Target, the GAF domain of the Pseudomonas aeruginosa cyclic di-GMP phosphodiesterase PA2567: DEVFEEILAAATSYFQTPIALISILDHQRQWFRASIGLDIRQTPRRDSFCAYAILGKGVFEVADATLDPRFRDNPYVQGEPRIRFYAGAPLATAEGLNLGSLCVIDREPRGPLAERDVAMLEHFARLVMA

Starting antibody Fv: VH: QVQLQESGPGLVKPSETLSLTCTVSGFSDTNSWSHWVRQAPGKGLEWLGVIDDGGNTRYNTPFTSRLTISVDTSKNQFSLKLSSVTAADTAVYYCARSEFNVLVHWGQGTLVTVSS VL: EIVLTQSPDFQSVTPKEKVTITCRASQSVAYMLHWYQQKPDQSPKLLIKHASTLESGIPSRFSGSGSGTDFTLTINSLEAEDAATYYCQQGFLKRRTFGQGTKLEIK

The site centres on the target's I36 and the loop from G37 to R41, flanked by T12, P18, E5, E80 and R107. Initially, heavy-chain F100 and light-chain F92 make backbone hydrogen bonds to this loop, and light-chain R96 forms a salt bridge with its D39. Numbering is sequential along each chain. All structures and binding effects here are computed, and none is measured.

Round 1 tests heavy-chain S98R in CDR-H3, where the serine hydrogen bonds to target D39. The predicted consequence for complex formation is a loss. The arginine lies against target D39 and I40 and bonds to the D39 backbone, but heavy-chain N101 loses its hold on target G37. The long side chain may disturb its neighbours without gaining a salt bridge in return.

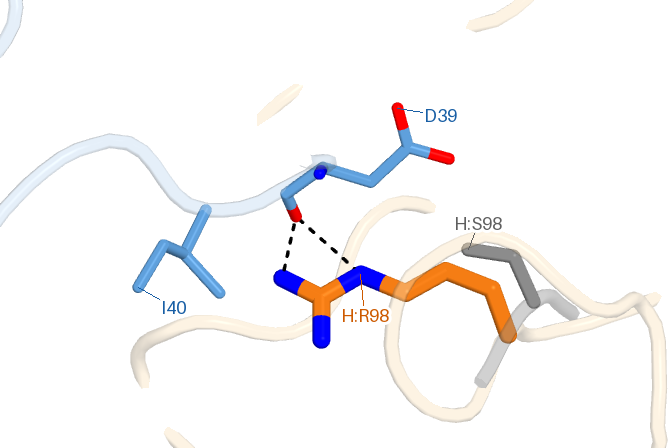
Heavy-chain S98R beside target D39 and I40, with the old side chain gray, the new one orange and target residues blue. Throughout, dashed lines are the polar contacts of just the one model drawn; only those that persist from model to model count as bonds in the text.

Round 2 pairs heavy-chain S32A/F100Y. S32 in CDR-H1 has no steady target contact, while F100 in CDR-H3 touches target I19, L38, E80, P81 and R107. Predicted binding moves downward. A32 stays out of contact, and Y100 bonds to the target's G37 backbone but leaves I19, E80 and R107. The hydroxyl may redirect the ring, though neither substitution is tested alone.

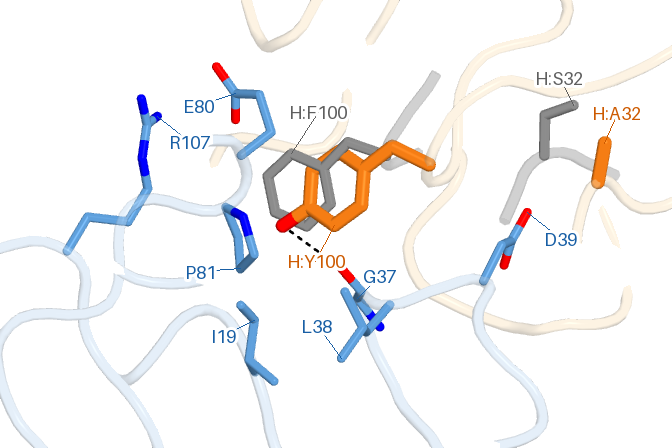
Heavy-chain S32A/F100Y with target I19, G37 to D39, E80, P81 and R107.

Round 3 combines heavy-chain F100K with light-chain F92Q, replacing the CDR-H3 ring and a CDR-L3 ring that rests on target T12 and I36. With these substitutions, affinity is expected to fall sharply. The complex has no reliable modelled arrangement, so new contacts cannot be assigned. Flexible polar side chains plausibly fail to cover the nonpolar surface that the rings bury.

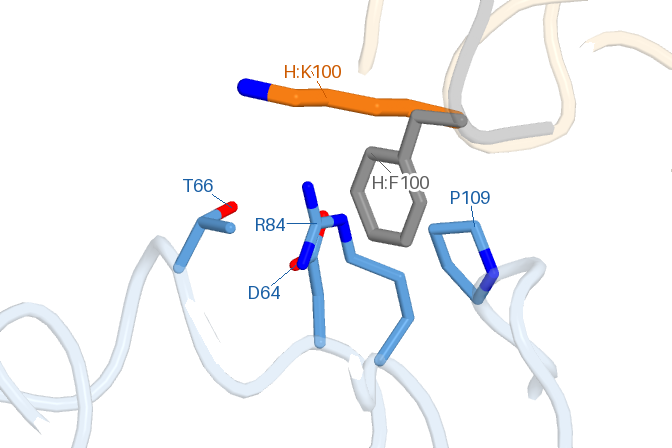
Heavy-chain F100K with target D64, T66, R84 and P109, the old binder laid onto the new pose.

Round 4 makes heavy-chain R58K in CDR-H2 and light-chain K94I in CDR-L3. R58 forms a salt bridge with target E5, and K94 only grazes target E5 and S35. Compared with the parent sequence, still the starting design, this binder shows a gain in predicted affinity. K58 keeps the bridge, I94 sits loosely by target S35 and D39, and light-chain M32 reaches target G37. Some CDR-H3 contacts disappear, so the contacts do not clearly explain the gain. Both substitutions enter the parent sequence.

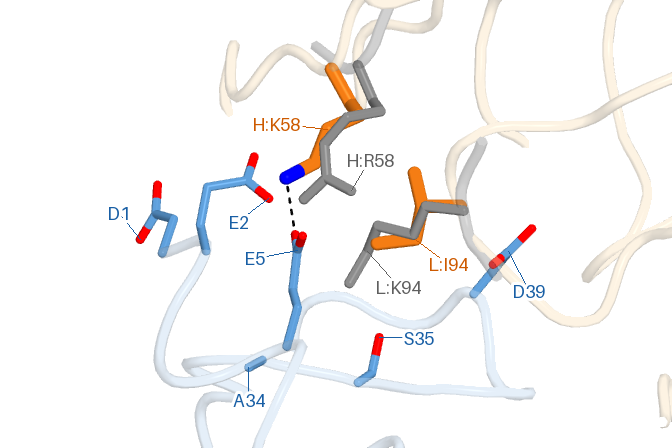
Heavy-chain R58K and light-chain K94I near target E2, E5, S35 and D39.

Round 5 tries heavy-chain K58H/F100Y. In the new parent sequence, K58 pairs with target E5 and F100 lies against target I40 and E80. Against that parent, the variant computes as far worse. Y100 adds contacts, including a hydrogen bond to the target's E80 backbone, but H58 has no steady partner. Histidine, shorter and mostly neutral, probably cannot sustain the salt bridge, although the tyrosine may share responsibility.

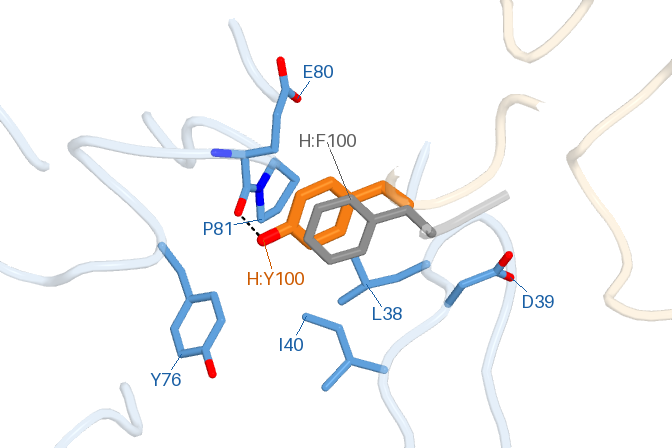
Heavy-chain F100Y with target L38 to I40, Y76, E80 and P81.

Round 6 places light-chain T53E in CDR-L2, where the threonine makes no lasting contact. Predicted affinity stays about level with the parent sequence. The glutamate forms salt bridges with target R82 and R107, whose benefit may be offset by the cost of taking charges out of water. It is not carried forward.

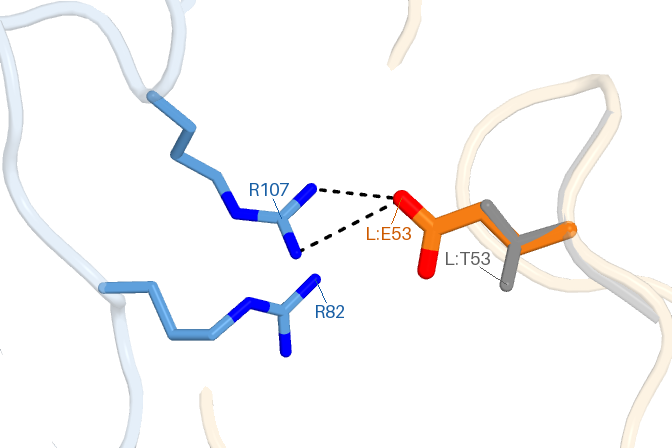
Light-chain T53E with target R82 and R107, the old binder laid onto the new pose.

Round 7 introduces heavy-chain S28P/F100W, changing a CDR-H1 serine with no steady contact and the ring beside target I40 and E80. The computed effect on complex formation is a large loss. No dependable pose emerges. Proline could constrain its loop, or tryptophan could be too bulky, and this pair cannot separate the two.

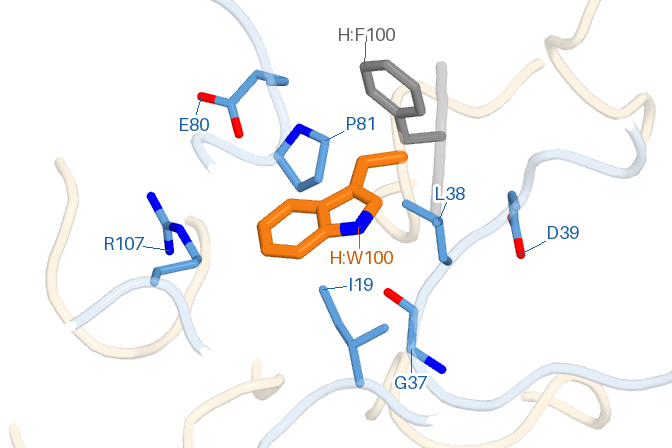
Heavy-chain F100W with target I19, G37 to D39, E80, P81 and R107.

Round 8 takes heavy-chain F100W alone, again replacing the contact with target I40 and E80. The predicted direction of binding is steeply downward. The pose is again uncertain, so tryptophan is enough to cause such a loss without the proline. Its double ring probably does not fit the space that phenylalanine occupies.

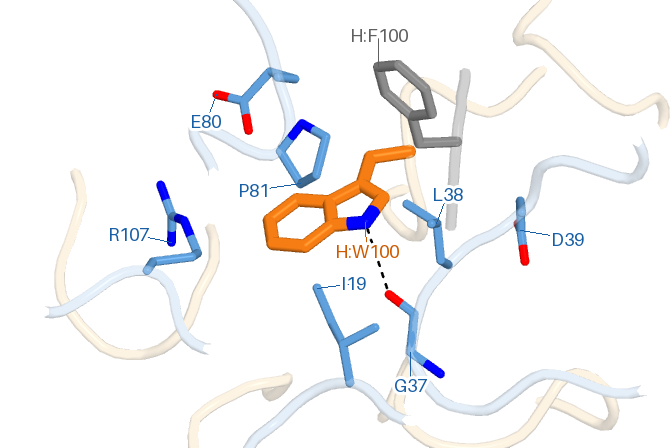
Heavy-chain F100W as a single substitution, with target I19, G37 to D39, E80, P81 and R107.

Round 9 changes CDR-H2 with heavy-chain G54W/K58N. G54 is just within reach of target R41, and K58 bridges to target E5. Given this pair, affinity is predicted to drop greatly. W54 lies against target R41 and Q42, but N58 only brushes R41, and heavy-chain F100 leaves target I40 and E80. Either the missing charge or displacement by the new ring could account for the loss.

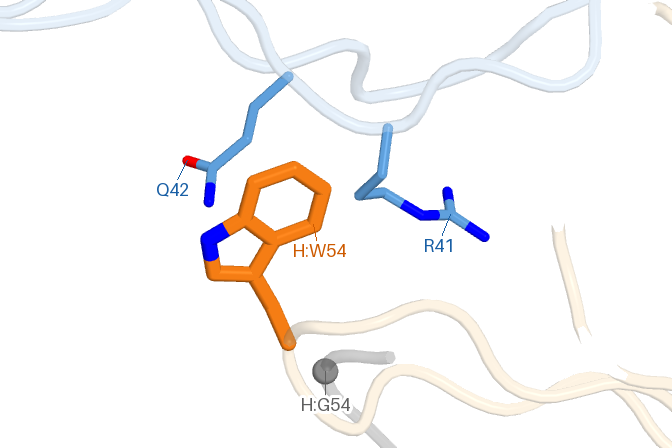
Heavy-chain G54W beside target R41 and Q42.

Round 10 tests heavy-chain G54E at the same glycine near target R41. Relative to the parent sequence, modelled affinity is essentially unchanged. The glutamate forms a salt bridge with target R29 and a hydrogen bond with target Q42. The position evidently accepts a side chain, but these peripheral polar contacts seem to add little, and glycine stays.

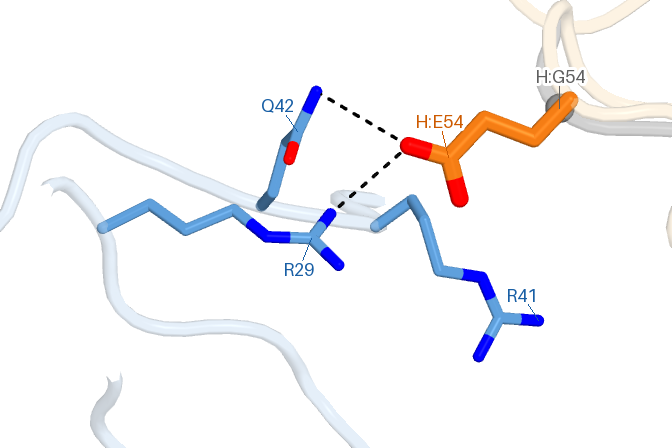
Heavy-chain G54E with target R29, R41 and Q42.

Round 11 makes heavy-chain N56E/F100N. N56 in CDR-H2 skims target R41, while F100 rests on target I40 and E80. The prediction is far worse than for the parent sequence. E56 still only skims R41, and N100 hydrogen bonds to target E80 and touches P81. The binder shifts, losing the heavy-chain K58 salt bridge and light-chain contacts with target P18, which suggests that the phenyl ring helps set its orientation.

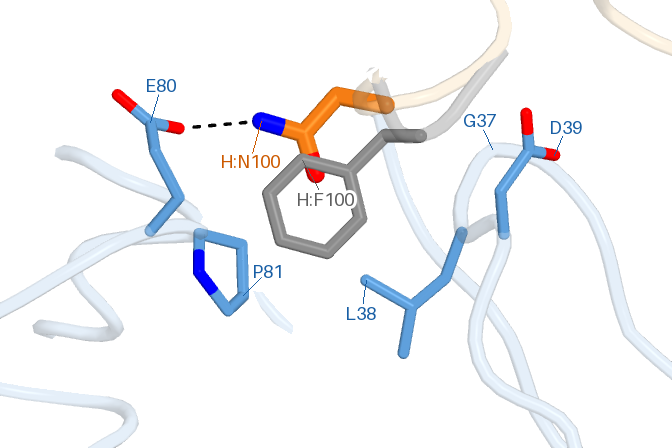
Heavy-chain F100N with target G37 to D39, E80 and P81, the old binder laid onto the new pose.

Round 12 tries heavy-chain N31W/D52E. N31 in CDR-H1 touches target I40, and D52 in CDR-H2 has marginal contact with target R41. Predicted affinity is greatly diminished. The binder cannot be placed with confidence, so contacts offer no explanation. Both replacements are larger, and either might crowd the target loop.

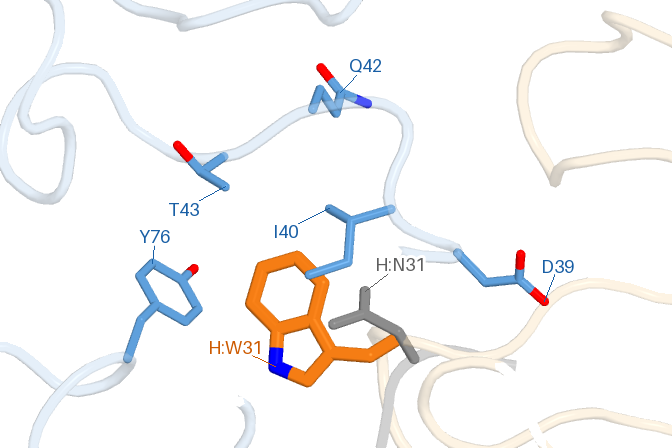
Heavy-chain N31W with target D39, I40, Q42, T43 and Y76.

Round 13 introduces light-chain A30F in CDR-L1, where the alanine touches target P18. The predicted consequence for complex formation is a large gain. The phenylalanine keeps that contact and extends over target Q16 and T17, with no contact changes elsewhere. Aromatic rings sit well against proline and peptide backbone, and this one probably buries surface that a methyl group cannot reach. A30F joins the parent sequence.

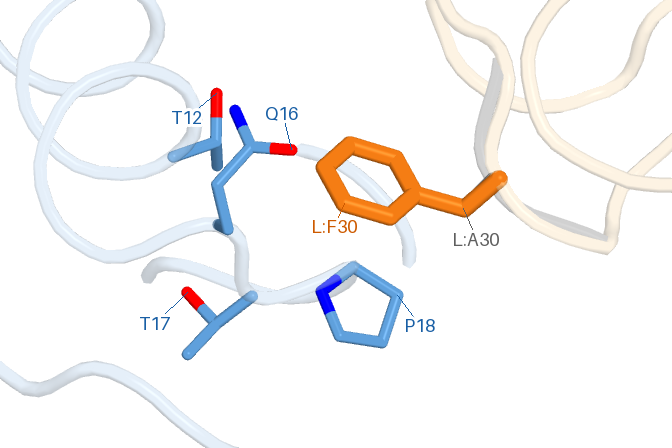
Light-chain A30F with target T12, Q16, T17 and P18.

Round 14 alters CDR-H1 with heavy-chain N31H/W33N. In this parent sequence, N31 lies loosely near target D39, I40, Q42 and Y76, and W33 presses against D39 and I40. Predicted binding moves upward. H31 rests on target I40 and hydrogen bonds to Y76, while N33 hardly reaches D39. Heavy-chain D52 now contacts target R41, and light-chain R95 gains a salt bridge to target E5. The histidine's contacts may help, as may the room left by the tryptophan. Both substitutions are carried forward.

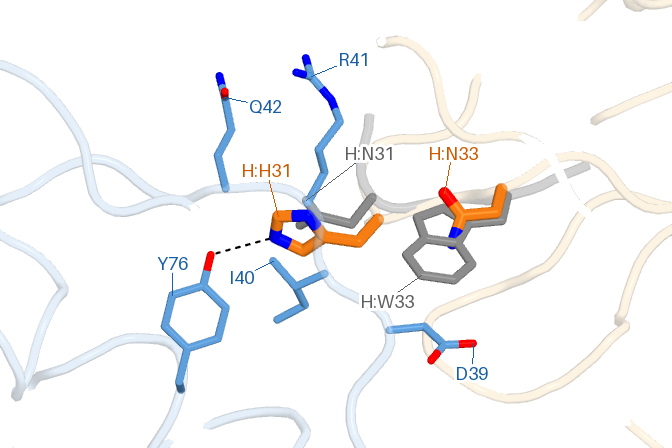
Heavy-chain N31H/W33N with target D39 to Q42 and Y76.

Round 15 combines heavy-chain N101E in CDR-H3 with light-chain F92L. N101 hydrogen bonds to the target backbone at G37 and D39, and F92 covers target T12, P18 and I36. With both in place, affinity is expected to decrease sharply. E101 loses those bonds and sits near target E80, where like charges probably repel. L92 keeps target I36 and the backbone bond to G37 but misses T12 and P18. Either change could be costly.

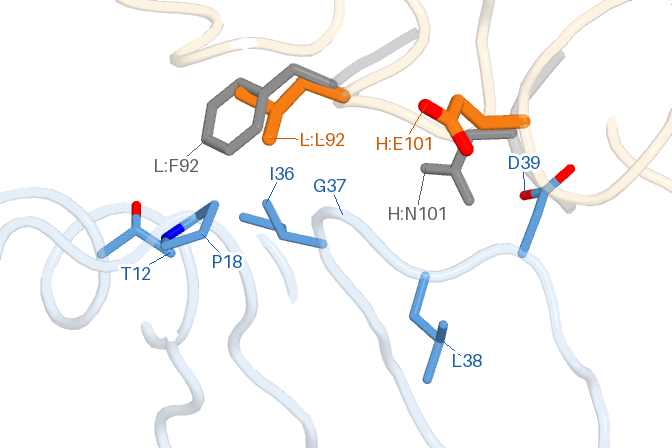
Heavy-chain N101E and light-chain F92L with target T12, P18 and I36 to D39.

Round 16 pairs heavy-chain H31N with light-chain I94Y. H31 engages target I40 and Y76, while I94 lightly touches target S35 and D39. Compared with the parent sequence, the binder shows a loss of predicted affinity. N31 keeps I40 but lacks the Y76 bond. Y94 only grazes target E5, and its light-chain neighbours L93 and R95 lose target I36 and E2 respectively. Both the missing bond and a disturbed CDR-L3 are plausible causes.

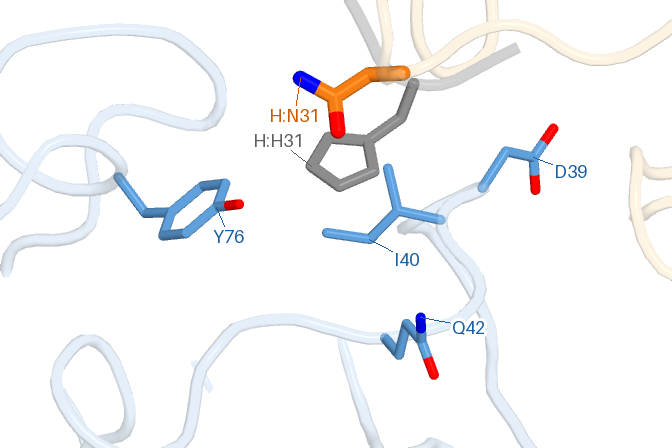
Heavy-chain H31N with target D39, I40, Q42 and Y76.

Round 17 tests light-chain F30L/I94Y, replacing the ring over target Q16 to P18 and the isoleucine near target S35 and D39. The variant computes as far worse than the parent sequence. There is no trustworthy pose to inspect. Leucine may cover the patch less well, but the smaller alanine supports a pose in earlier designs, so I94Y or the combination may matter too.

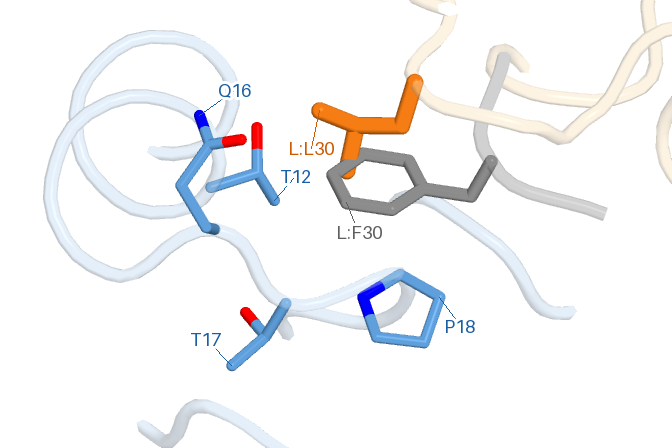
Light-chain F30L with target T12, Q16, T17 and P18.

Round 18 makes heavy-chain H31N/F100Y. Both old residues touch target I40, with H31 also bonding to target Y76 and F100 meeting target E80. Predicted affinity is much diminished versus the parent sequence. N31 gives up the Y76 bond, while Y100 keeps the ring's contacts and bonds to the E80 backbone. The contacts do not explain so large a loss, though every design with this tyrosine fares worse than its parent.

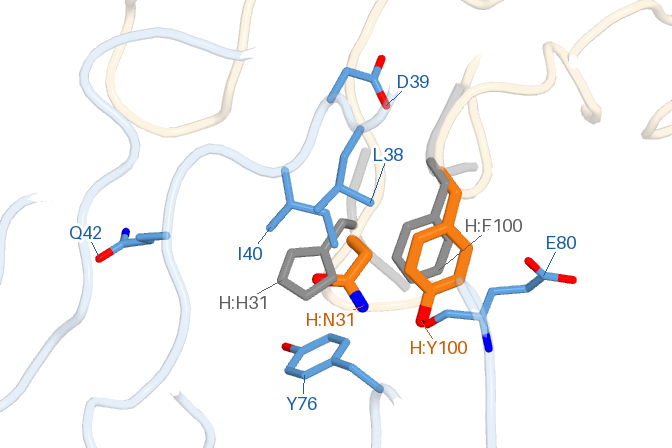
Heavy-chain H31N/F100Y with target L38 to I40, Q42, Y76 and E80.

The best design overall comes from round 14 and carries heavy-chain N31H/W33N/R58K and light-chain A30F/K94I. It is predicted to bind far better than the starting design, with a confidently modelled interface.

Final sequence: VH: QVQLQESGPGLVKPSETLSLTCTVSGFSDTHSNSHWVRQAPGKGLEWLGVIDDGGNTKYNTPFTSRLTISVDTSKNQFSLKLSSVTAADTAVYYCARSEFNVLVHWGQGTLVTVSS VL: EIVLTQSPDFQSVTPKEKVTITCRASQSVFYMLHWYQQKPDQSPKLLIKHASTLESGIPSRFSGSGSGTDFTLTINSLEAEDAATYYCQQGFLIRRTFGQGTKLEIK

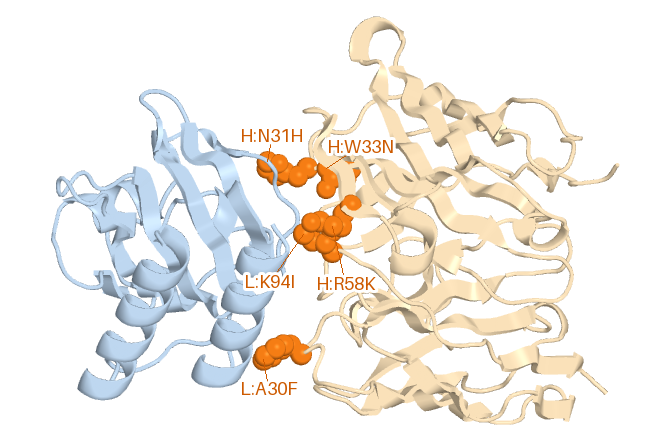
The whole final complex, with the target pale blue, the binder pale orange and side chains that differ from the start as orange spheres.

The predictions favor a binder that grips the backbone of the target's G37 to D39 and places phenylalanines around it. Light-chain F30 over target Q16 to P18 is the clearest single gain. Light-chain F92 covers target T12, P18 and I36, although it is only ever replaced alongside another residue. Heavy-chain position 100, by target I40 and E80, is best left as phenylalanine: tryptophan is harmful alone, and tyrosine, lysine and asparagine appear only in losing pairs.

Among polar positions, the favored design has a neutral amide at heavy-chain N101 for the target backbone, light-chain R96 facing target D39, and positive charges at heavy-chain K58 and light-chain R95 facing the target's acidic E2 and E5 patch. Heavy-chain H31 with the small N33 is favored as a pair, as is heavy-chain K58 with light-chain I94. The predictions argue against arginine at heavy-chain 98 and, less directly, against an acid at heavy-chain 101, an uncharged residue at heavy-chain 58 or tyrosine at light-chain 94. Extra salt bridges from light-chain 53 or heavy-chain 54 bring no predicted benefit.